# Shaping an antibody Fv against an acyl-CoA-binding protein

The target is acyl-CoA-binding protein from Comamonadaceae: MSDLNTAFEAAKEAALNMSERPDNQTLLKLYGLYKQGAHGDNNEPKPGFTDFVASAKWNAWNQCKGMAQDDAKQQYIDMIQELL

The starting Fv, numbered sequentially along its heavy (H:) and light (L:) chains: VH: QVKLVESGGGVVQPGRSLRLSCEASGFTFSKSWIHWVRQAPGKGLEWVAVILTNSGLTYYADSVKGRFTISRDNSKNTVFMQMDSLRAEDTAVYYCHRNTHEGKKLFSYWGQGTLVTVSS VL: DIQMTQSPSTLSASVGDRVTITCRASQSVKKWLAWYQQKAGKAPKLLIYKASSLQSGVPSRFSGSGSETDFTLTISSLQPDDVATYYCQQYNIVLITFGQGTKVEIK

Modelled complex:
């Protein structure tokens, strides 16, 4: 690997250094795509319902379930490029 | 006004080493990715290496992997390239290149280049 | 690794001619393609980014088109100042690669 994995790692660093913070909805979508690309389908137990941040993150990843890891990586990269 | 200034080029024998420097100004250096791009005499542009804003994240072209090391010193606004085990095919003008895209625009800047000649 | 192939390698045309240079990527680069002009002894200069967006200060006779794998740089009316070598560049976030270049000459 592969140009895709190299670009995916670089996109993660770019996300950490953005000059303008995206809105929360965008950040959650990025989080879900990142987790799906890096780890595949969400198989982790759902967090307690009172932990709103953890629940939102878990749901964002879960919404990517079934997406191929390489497709998720590419979508993450594309989305970061648009936001830079 | 963005400015990139390369230095450290010269004439060396095969197998020897050189260290290139690129001093930057006119932009937020610590938040910028910096590339090295080279051009052999009469030839096209060839990407060589990039250093991301984390000093431990670097990527190299296969032709230089294991021989060249890119690094940066954010306190001096400077990128370096250590070139070891130099070969005749490394003869080129080496450009420092900032290539930053921000959604809608590409901010692309080049230094003047520094000539490295590797000959026996 | 994404390879960028330009054609032609050399192009001779008369002042006022329409000039077309093509660039083909070995895999999709979406719209993340730039065109550069390099005059002898100088660093490259950005002309076009995002496939079709004209850089500020570049004459309007330059235009770009294409997406995915096939891209075109057009000079609508070649001028003497346009004698140069032209390069396409794909720019994903970290992996950039250049075409081999197209040298444009006046007959």
């Amino acid at each position: 690997m592969s140009d895709l994995n190299t670009a995916f790692e670089a996109a993660k660093e770019a996300a950490l250094n953005m000059s303008e913070r995206p809105d929360n909805q965008t950040l959650l979508k990025l989080y879900g795509l990142y987790k799906q690309g890096a780890h595949g389908d969400n198989n982790e137990p759902k967090p307690g319902f009172t932990d709103f941040v953890a629940s939102a993150k878990w749901n964002a990843w879960n919404q990517c379930k079934g997406m191929a890891q390489d497709d998720a990586k590419q979508q993450y990269i594309d989305m970061i490029q648009e936001l830079l | 006004q963005v400015k990139l200034v390369e230095s450290g080029g010269g004439v060396v024998q095969p197998g020897r080493s050189l260290r290139l420097s690129c001093e930057a100004s006119g932009f937020t250096f610590s938040k910028s990715w910096i590339h090295w791009v080279r051009q052999a005499p009469g030839k096209g542009l060839e990407w060589v290496a990039v250093i991301l804003t984390n000093s431990g994240l670097t990527y190299y072209a296969d032709s230089v992997k294991g021989r060249f090391t890119i690094s940066r010193d954010n306190s001096k606004n400077t990128v370096f390239m250590q070139m070891d085990s130099l070969r005749a095919e490394d003869t080129a003008v080496y450009y420092c290149h900032r290539n930053t895209h921000e959604g809608k625009k590409l901010f692309s800047y080049w230094g003047q280049g520094t000539l490295v000649t590797v000959s026996s | 690794d994404i390879q960028m192939t330009q054609s032609p390698s050399t192009l001779s045309a008369s002042v006022g001619d329409r000039v077309t240079i093509t660039c083909r990527a070995s895999q999709s680069v979406k719209k993340w393609l730039a065109w550069y002009q390099q005059k002898a002894g100088k660093a490259p200069k950005l002309l076009i980014y995002k496939a079709s967006s004209l850089q500020s200060g570049v004459p309007s006779r330059f235009s770009g088109s294409g997406s995915e794998t096939d891209f075109t740089l057009t000079i609508s009316s070649l001028q003497p100042d346009d004698v140069a070598t032209y390069y396409c560049q794909q720019y994903n976030i970290v992996l950039i690669t250049f075409g081999q270049g197209t040298k444009v000459e006046i007959k």

All structures and binding outcomes here are predictions from computer models, not measurements.

## The loops around target Ala10

What happens to affinity when H:N54A and L:I93W are introduced? In the starting design, H:Asn54 makes a backbone hydrogen bond with target Glu13, and L:Ile93 rests against target Ala10, Ala11, Ile80 and Gln81.

Predicted affinity falls, so the starting design remains the parent, the best design so far. The variant cannot be placed reliably on the target. Tryptophan may be too large for a site between two helices, although either mutation could be responsible.

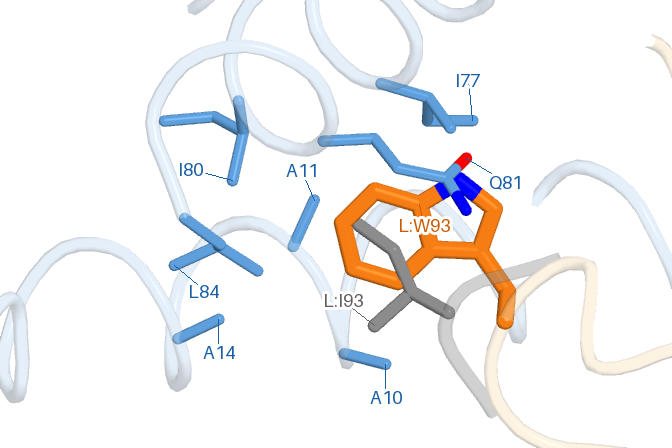
L:I93W near target Ala10, Ala11, Ile80 and Gln81, with the old side chain gray, the new one orange and target residues blue. The close-ups each come from a single predicted structure, whose polar contacts are dashed; a bond that most other predictions lack is treated as absent in the text.

What does L:K31E with L:I93F do to affinity? L:Lys31 forms a salt bridge with target Glu82, while L:Ile93 spans the two target helices.

The pair reduces it in the model, and no dependable pose emerges. Reversing the charge plausibly turns attraction to target Glu82 into repulsion, and phenylalanine may crowd the helices, but this step cannot separate the effects.

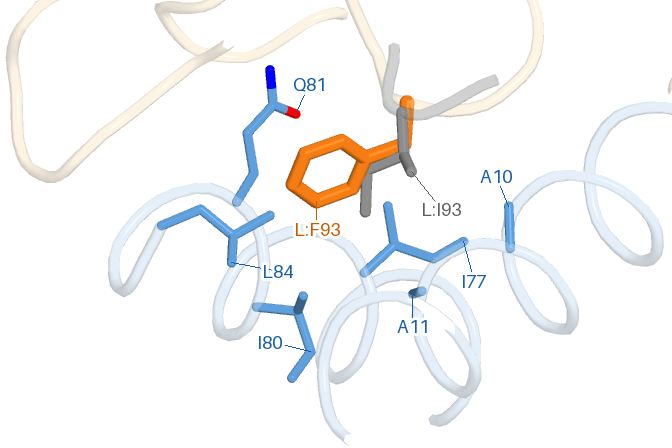
L:I93F beside target Ala10, Ala11, Ile80 and Gln81.

How does H:L52N affect recognition of the target? H:Leu52, in CDR-H2, lies against target Ala10 and Glu13.

Recognition is predicted to suffer. The new contacts are uncertain, but asparagine is polar and close to leucine in size, so lost hydrophobic packing is the likely cost.

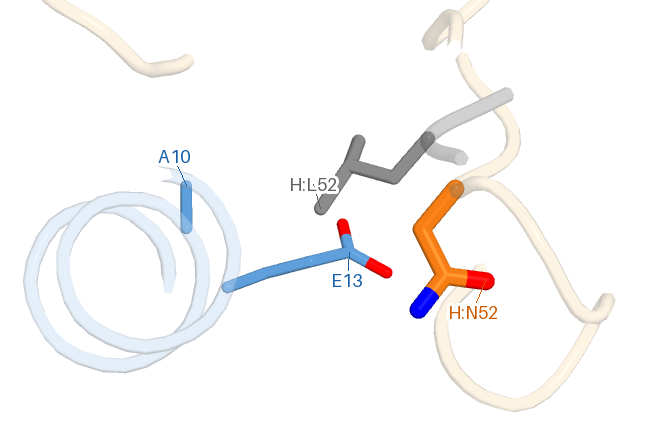
H:L52N beside target Ala10 and Glu13.

## The loops facing the target's C-terminal end

Can L:W32T be regarded as beneficial for engaging the target? L:Trp32, in CDR-L1, covers target Gln81 and Glu82.

No, it is predicted to be detrimental, and the binding mode is unresolved. A small threonine probably cannot replace the broad surface that the indole ring offers these long side chains.

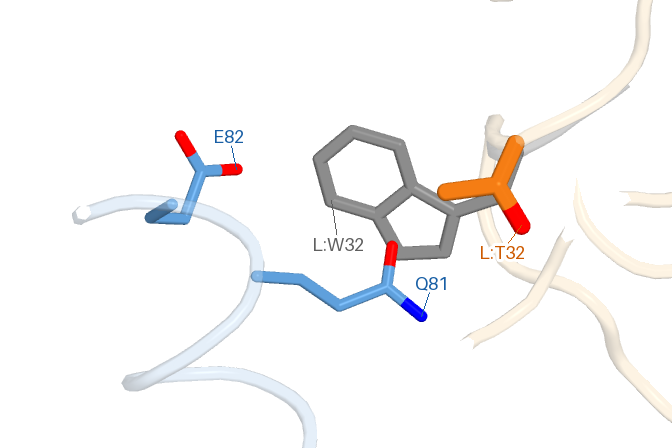
L:W32T laid onto the parent's pose, with target Gln81 and Glu82.

What happens to affinity with H:K104S and L:Y91H? H:Lys104, in CDR-H3, has no consistent contact with the target, and L:Tyr91, in CDR-L3, only grazes target Gln81.

Computed affinity falls, with no trustworthy pose to inspect. The parent's sparse contacts at these positions do not explain the loss.

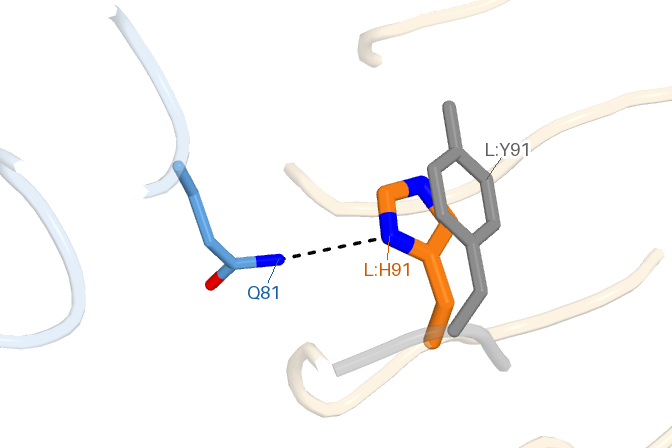
L:Y91H beside target Gln81.

What does combining L:W32M and L:I93T do to affinity? L:Trp32 and L:Ile93 both touch target Gln81, with the first also reaching target Glu82 and the second target Ala10, Ala11 and Ile80.

It reduces predicted affinity and leaves the geometry in doubt. Both replacements are smaller, and threonine is more polar, so together they may thin out the light chain's nonpolar contact surface.

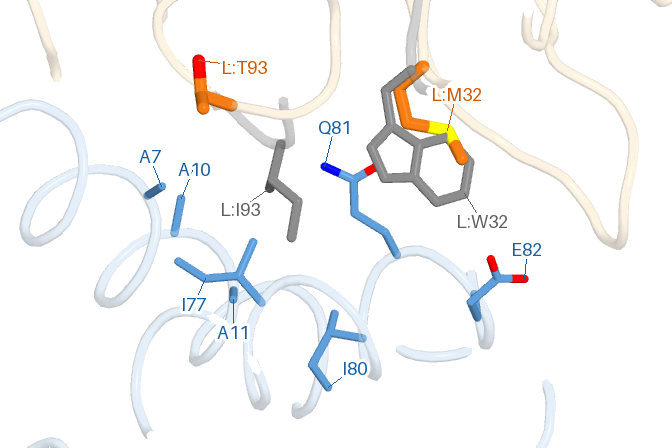
L:W32M and L:I93T laid onto the parent's pose, with target Ala10, Ala11, Ile80, Gln81 and Glu82.

What is the effect of H:H101Y on recognition? H:His101, in CDR-H3, leans on the target's terminal Leu84.

Modelled recognition suffers. No reliable structure shows why, though the longer tyrosine may fit poorly where the compact histidine sits.

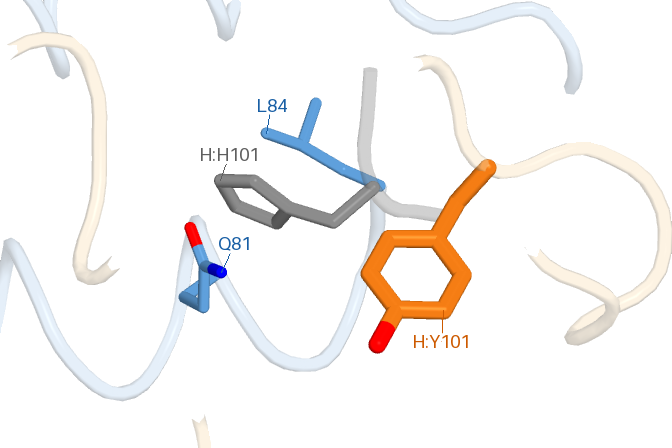
H:H101Y beside target Gln81 and Leu84.

## The heavy-chain loops and CDR-L3

Is H:L52F beneficial for engagement? The parent still has H:Leu52 against target Ala10 and Glu13.

No, it is predicted to be inconsequential, and leucine stays. Phenylalanine touches the same two residues. Alongside the asparagine result, this suggests that hydrophobic character matters more here than exact shape.

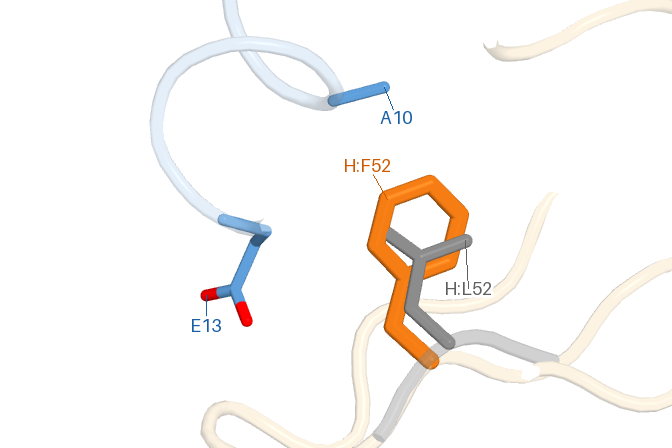
H:L52F beside target Ala10 and Glu13.

What happens to affinity when H:Y59M and L:N92S are introduced? H:Tyr59, in CDR-H2, contacts target Thr6 and hydrogen-bonds to target Glu9, while L:Asn92 brushes target Ile77 and Gln81.

Predicted affinity rises, and this variant becomes the parent. H:Met59 gives up the hydrogen bond and lies along target Asp3 and Thr6, while L:Ser92 only skims target Gln81. Elsewhere, H:Trp33 gains a hydrogen bond to target Glu13 and H:Lys104 gains one to the backbone of target Glu82, while L:Asp1 loses its backbone bond with target Asp3. The slimmer side chains may let the Fv settle differently, but neither mutation can take sole credit.

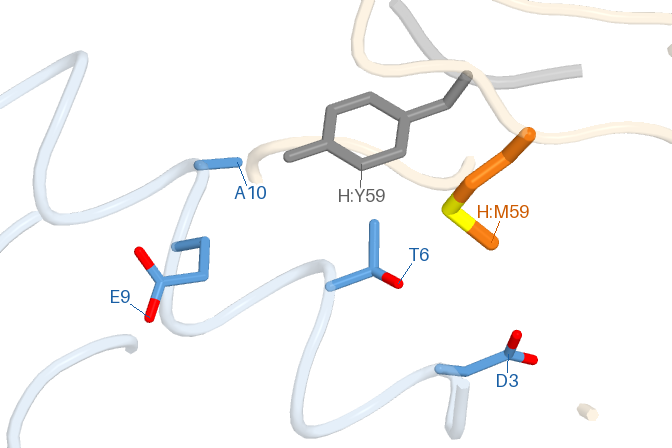
H:Y59M beside target Asp3, Thr6, Glu9 and Ala10.

What do H:W33H and H:K104V do to affinity? H:Trp33, in CDR-H1, sits on target Ala10 and bonds to target Glu13, and H:Lys104 bonds to the backbone of target Glu82.

They reduce computed affinity, and the pose becomes uncertain. Valine's side chain cannot donate a hydrogen bond, and histidine offers less nonpolar surface than tryptophan, so either could contribute.

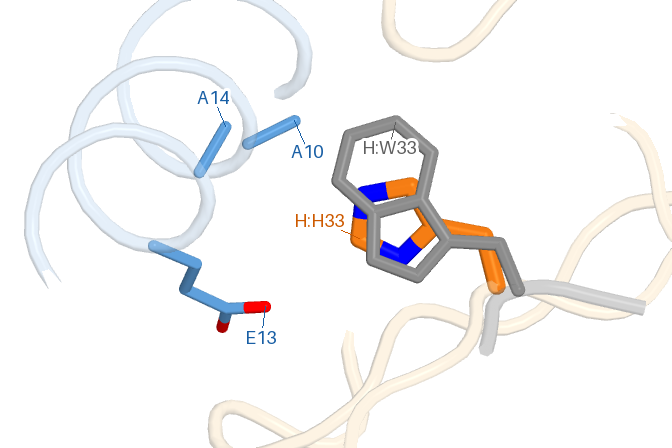
H:W33H beside target Ala10, Glu13 and Ala14.

How do L:S92G and L:I93E affect recognition? L:Ser92 has a glancing contact with target Gln81, and L:Ile93 nestles among target Ala10, Ala11, Ile80 and Gln81.

Predicted recognition suffers badly, with no convincing placement on the target. Burying a glutamate on this mostly nonpolar patch is probably costly, and glycine may also loosen the loop.

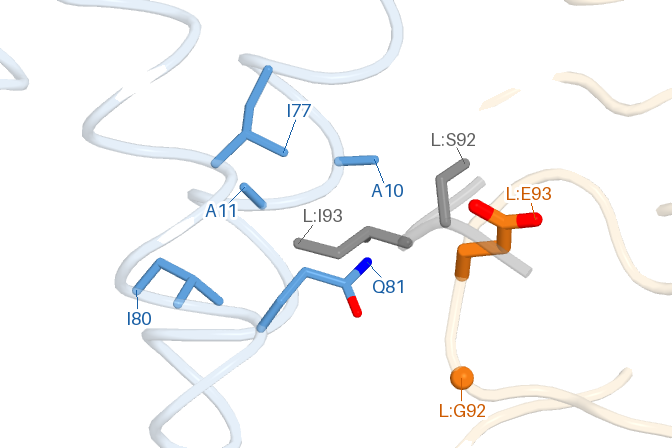
L:I93E and L:S92G beside target Ala10, Ala11, Ile77, Ile80 and Gln81.

## Around target Glu13, Asn17 and Ser19

Can H:T53N with L:W32L be regarded as beneficial? H:Thr53, in CDR-H2, hydrogen-bonds to target Glu13 through both backbone and side chain, and L:Trp32 lies over target Gln81 and Glu82.

No, the pair is predicted to be strongly detrimental, and its contacts cannot be assigned. Losing the tryptophan ring is a plausible cause, given L:W32T, but the share due to H:T53N is unknown.

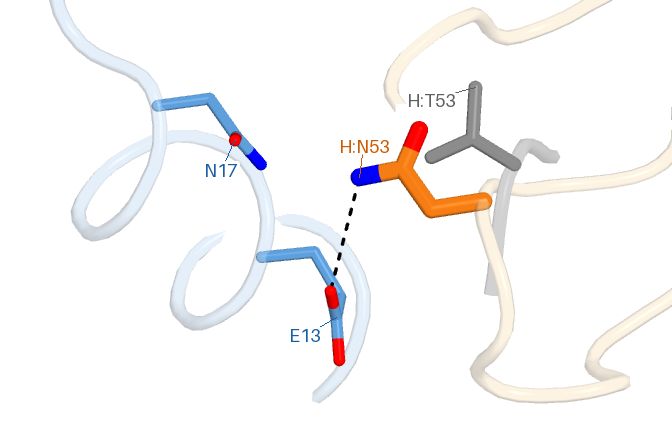
H:T53N beside target Glu13 and Asn17.

What happens to affinity when H:N54K is introduced? H:Asn54 rests against target Glu13 and makes a backbone hydrogen bond with it.

Modelled affinity rises, making this the new parent. H:Lys54 keeps the backbone bond, and neighbouring H:Ser55 gains backbone and side-chain hydrogen bonds to target Glu13, while H:His101 loses a contact with target Gln81. Positive charge may help the loop close around the glutamate, although no salt bridge appears.

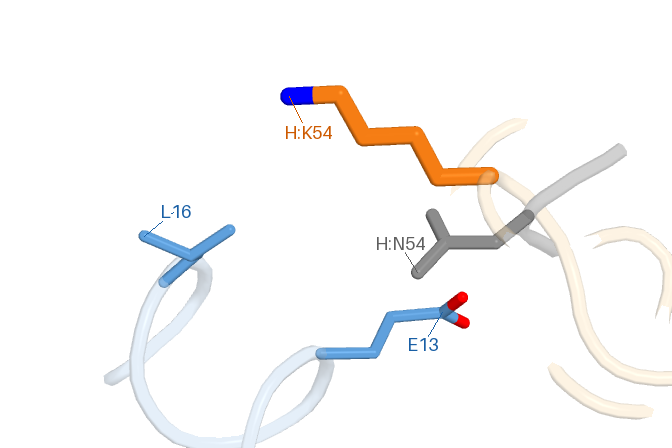
H:N54K beside target Glu13 and Leu16.

What does H:L52R, together with the reversion L:S92N, do to affinity? H:Leu52 meets target Ala10 and Glu13, and L:Ser92 just reaches target Gln81.

The pair sharply reduces predicted affinity and yields no clear pose. Despite the nearby glutamate, arginine probably suits this nonpolar position poorly, in keeping with the asparagine and phenylalanine results. The reversion may add to the loss.

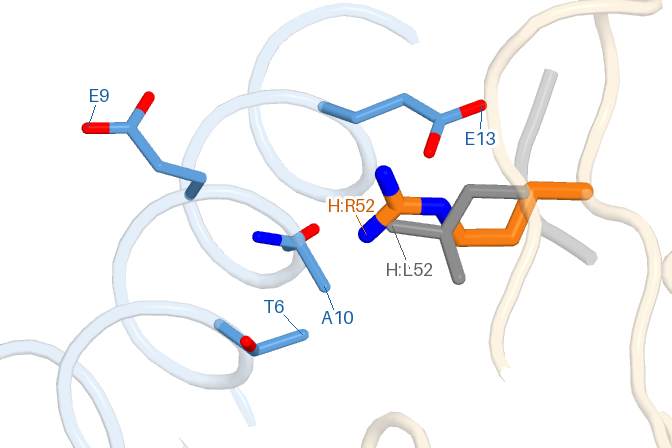
H:L52R beside target Thr6, Glu9, Ala10 and Glu13.

What is the effect of H:W33F and H:T53F on recognition? H:Trp33 covers target Ala10 and Ala14 and hydrogen-bonds to target Glu13, which H:Thr53 holds through backbone and side chain.

Predicted recognition improves greatly, and both mutations pass into the parent. H:Phe33 contacts target Ala10, Glu13 and Ala14, while H:Phe53 keeps the backbone bond and presses against target Glu13. H:Lys31 gains a backbone hydrogen bond with target Asn17, and H:Leu52 reaches target Glu9. L:Ile93 picks up target Leu84 but loses its contact with target Ile77 and a backbone bond with target Gln81. Better packing seems to outweigh the two side-chain hydrogen bonds given up, though this step isolates neither mutation.

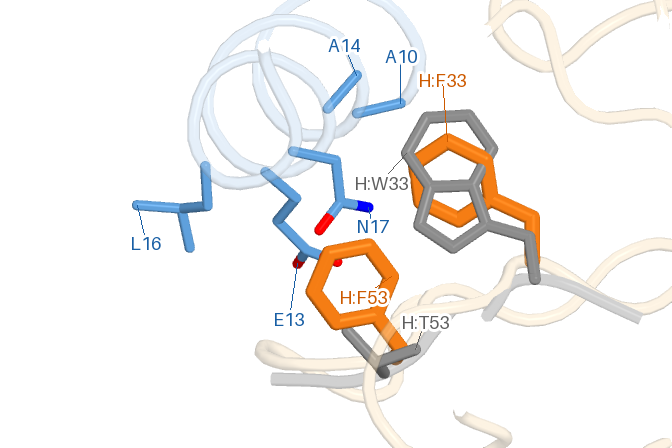
H:W33F and H:T53F beside target Ala10, Glu13, Ala14, Leu16 and Asn17.

Is H:G103F beneficial for engagement? H:Gly103, in CDR-H3, makes only a faint contact with target Ser19.

No, it is inconsequential in the model, and glycine stays. The ring does settle against target Ser19, but covering a polar loop residue at the rim probably adds little.

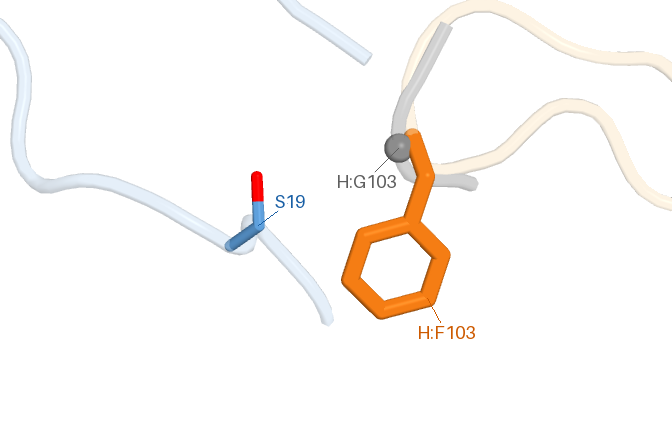
H:G103F beside target Ser19.

## The interface as a whole

The best design carries H:W33F, H:T53F, H:N54K, H:Y59M and L:N92S. Its interface is modelled with confidence, and it is predicted to bind far better than the starting Fv.

Its sequence is: VH: QVKLVESGGGVVQPGRSLRLSCEASGFTFSKSFIHWVRQAPGKGLEWVAVILFKSGLTMYADSVKGRFTISRDNSKNTVFMQMDSLRAEDTAVYYCHRNTHEGKKLFSYWGQGTLVTVSS VL: DIQMTQSPSTLSASVGDRVTITCRASQSVKKWLAWYQQKAGKAPKLLIYKASSLQSGVPSRFSGSGSETDFTLTISSLQPDDVATYYCQQYSIVLITFGQGTKVEIK

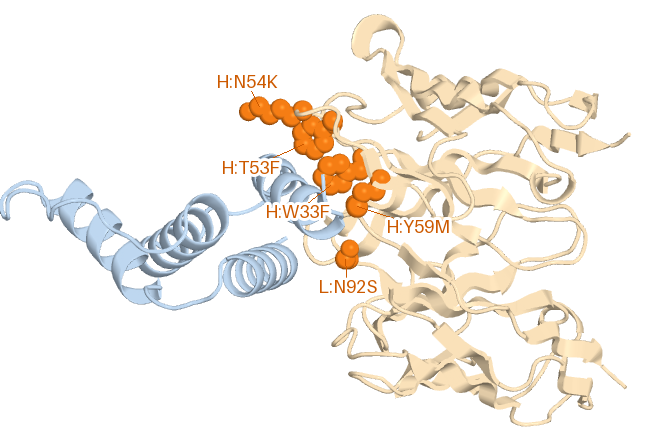
The final complex, with the target pale blue, the binder pale orange and side chains that differ from the start as orange spheres.

On the target's first helix, the predictions favor nonpolar packing around Ala10 and Ala14: phenylalanine at H:33, tested only together with H:Phe53, and leucine or phenylalanine at H:52. Target Glu13 is held by backbone hydrogen bonds from H:53 to H:55 and by the H:Ser55 hydroxyl, with lysine preferred to asparagine at H:54. H:Met59, favored in combination with L:Ser92, covers target Asp3 and Thr6.

At the target's C-terminal end, the favored design keeps L:Ile93 between the helices, L:Trp32 over target Gln81 and Glu82, and H:His101 on target Leu84. L:Lys31 pairs with the charge of target Glu82, and H:Lys104 bonds to its backbone.

The predictions argue against asparagine at H:52, threonine at L:32 and tyrosine at H:101. Less directly, because the evidence comes from paired mutations, they also discourage arginine at H:52, a negative charge at L:31, removing H:Lys104, and aromatic, polar or acidic replacements for L:Ile93.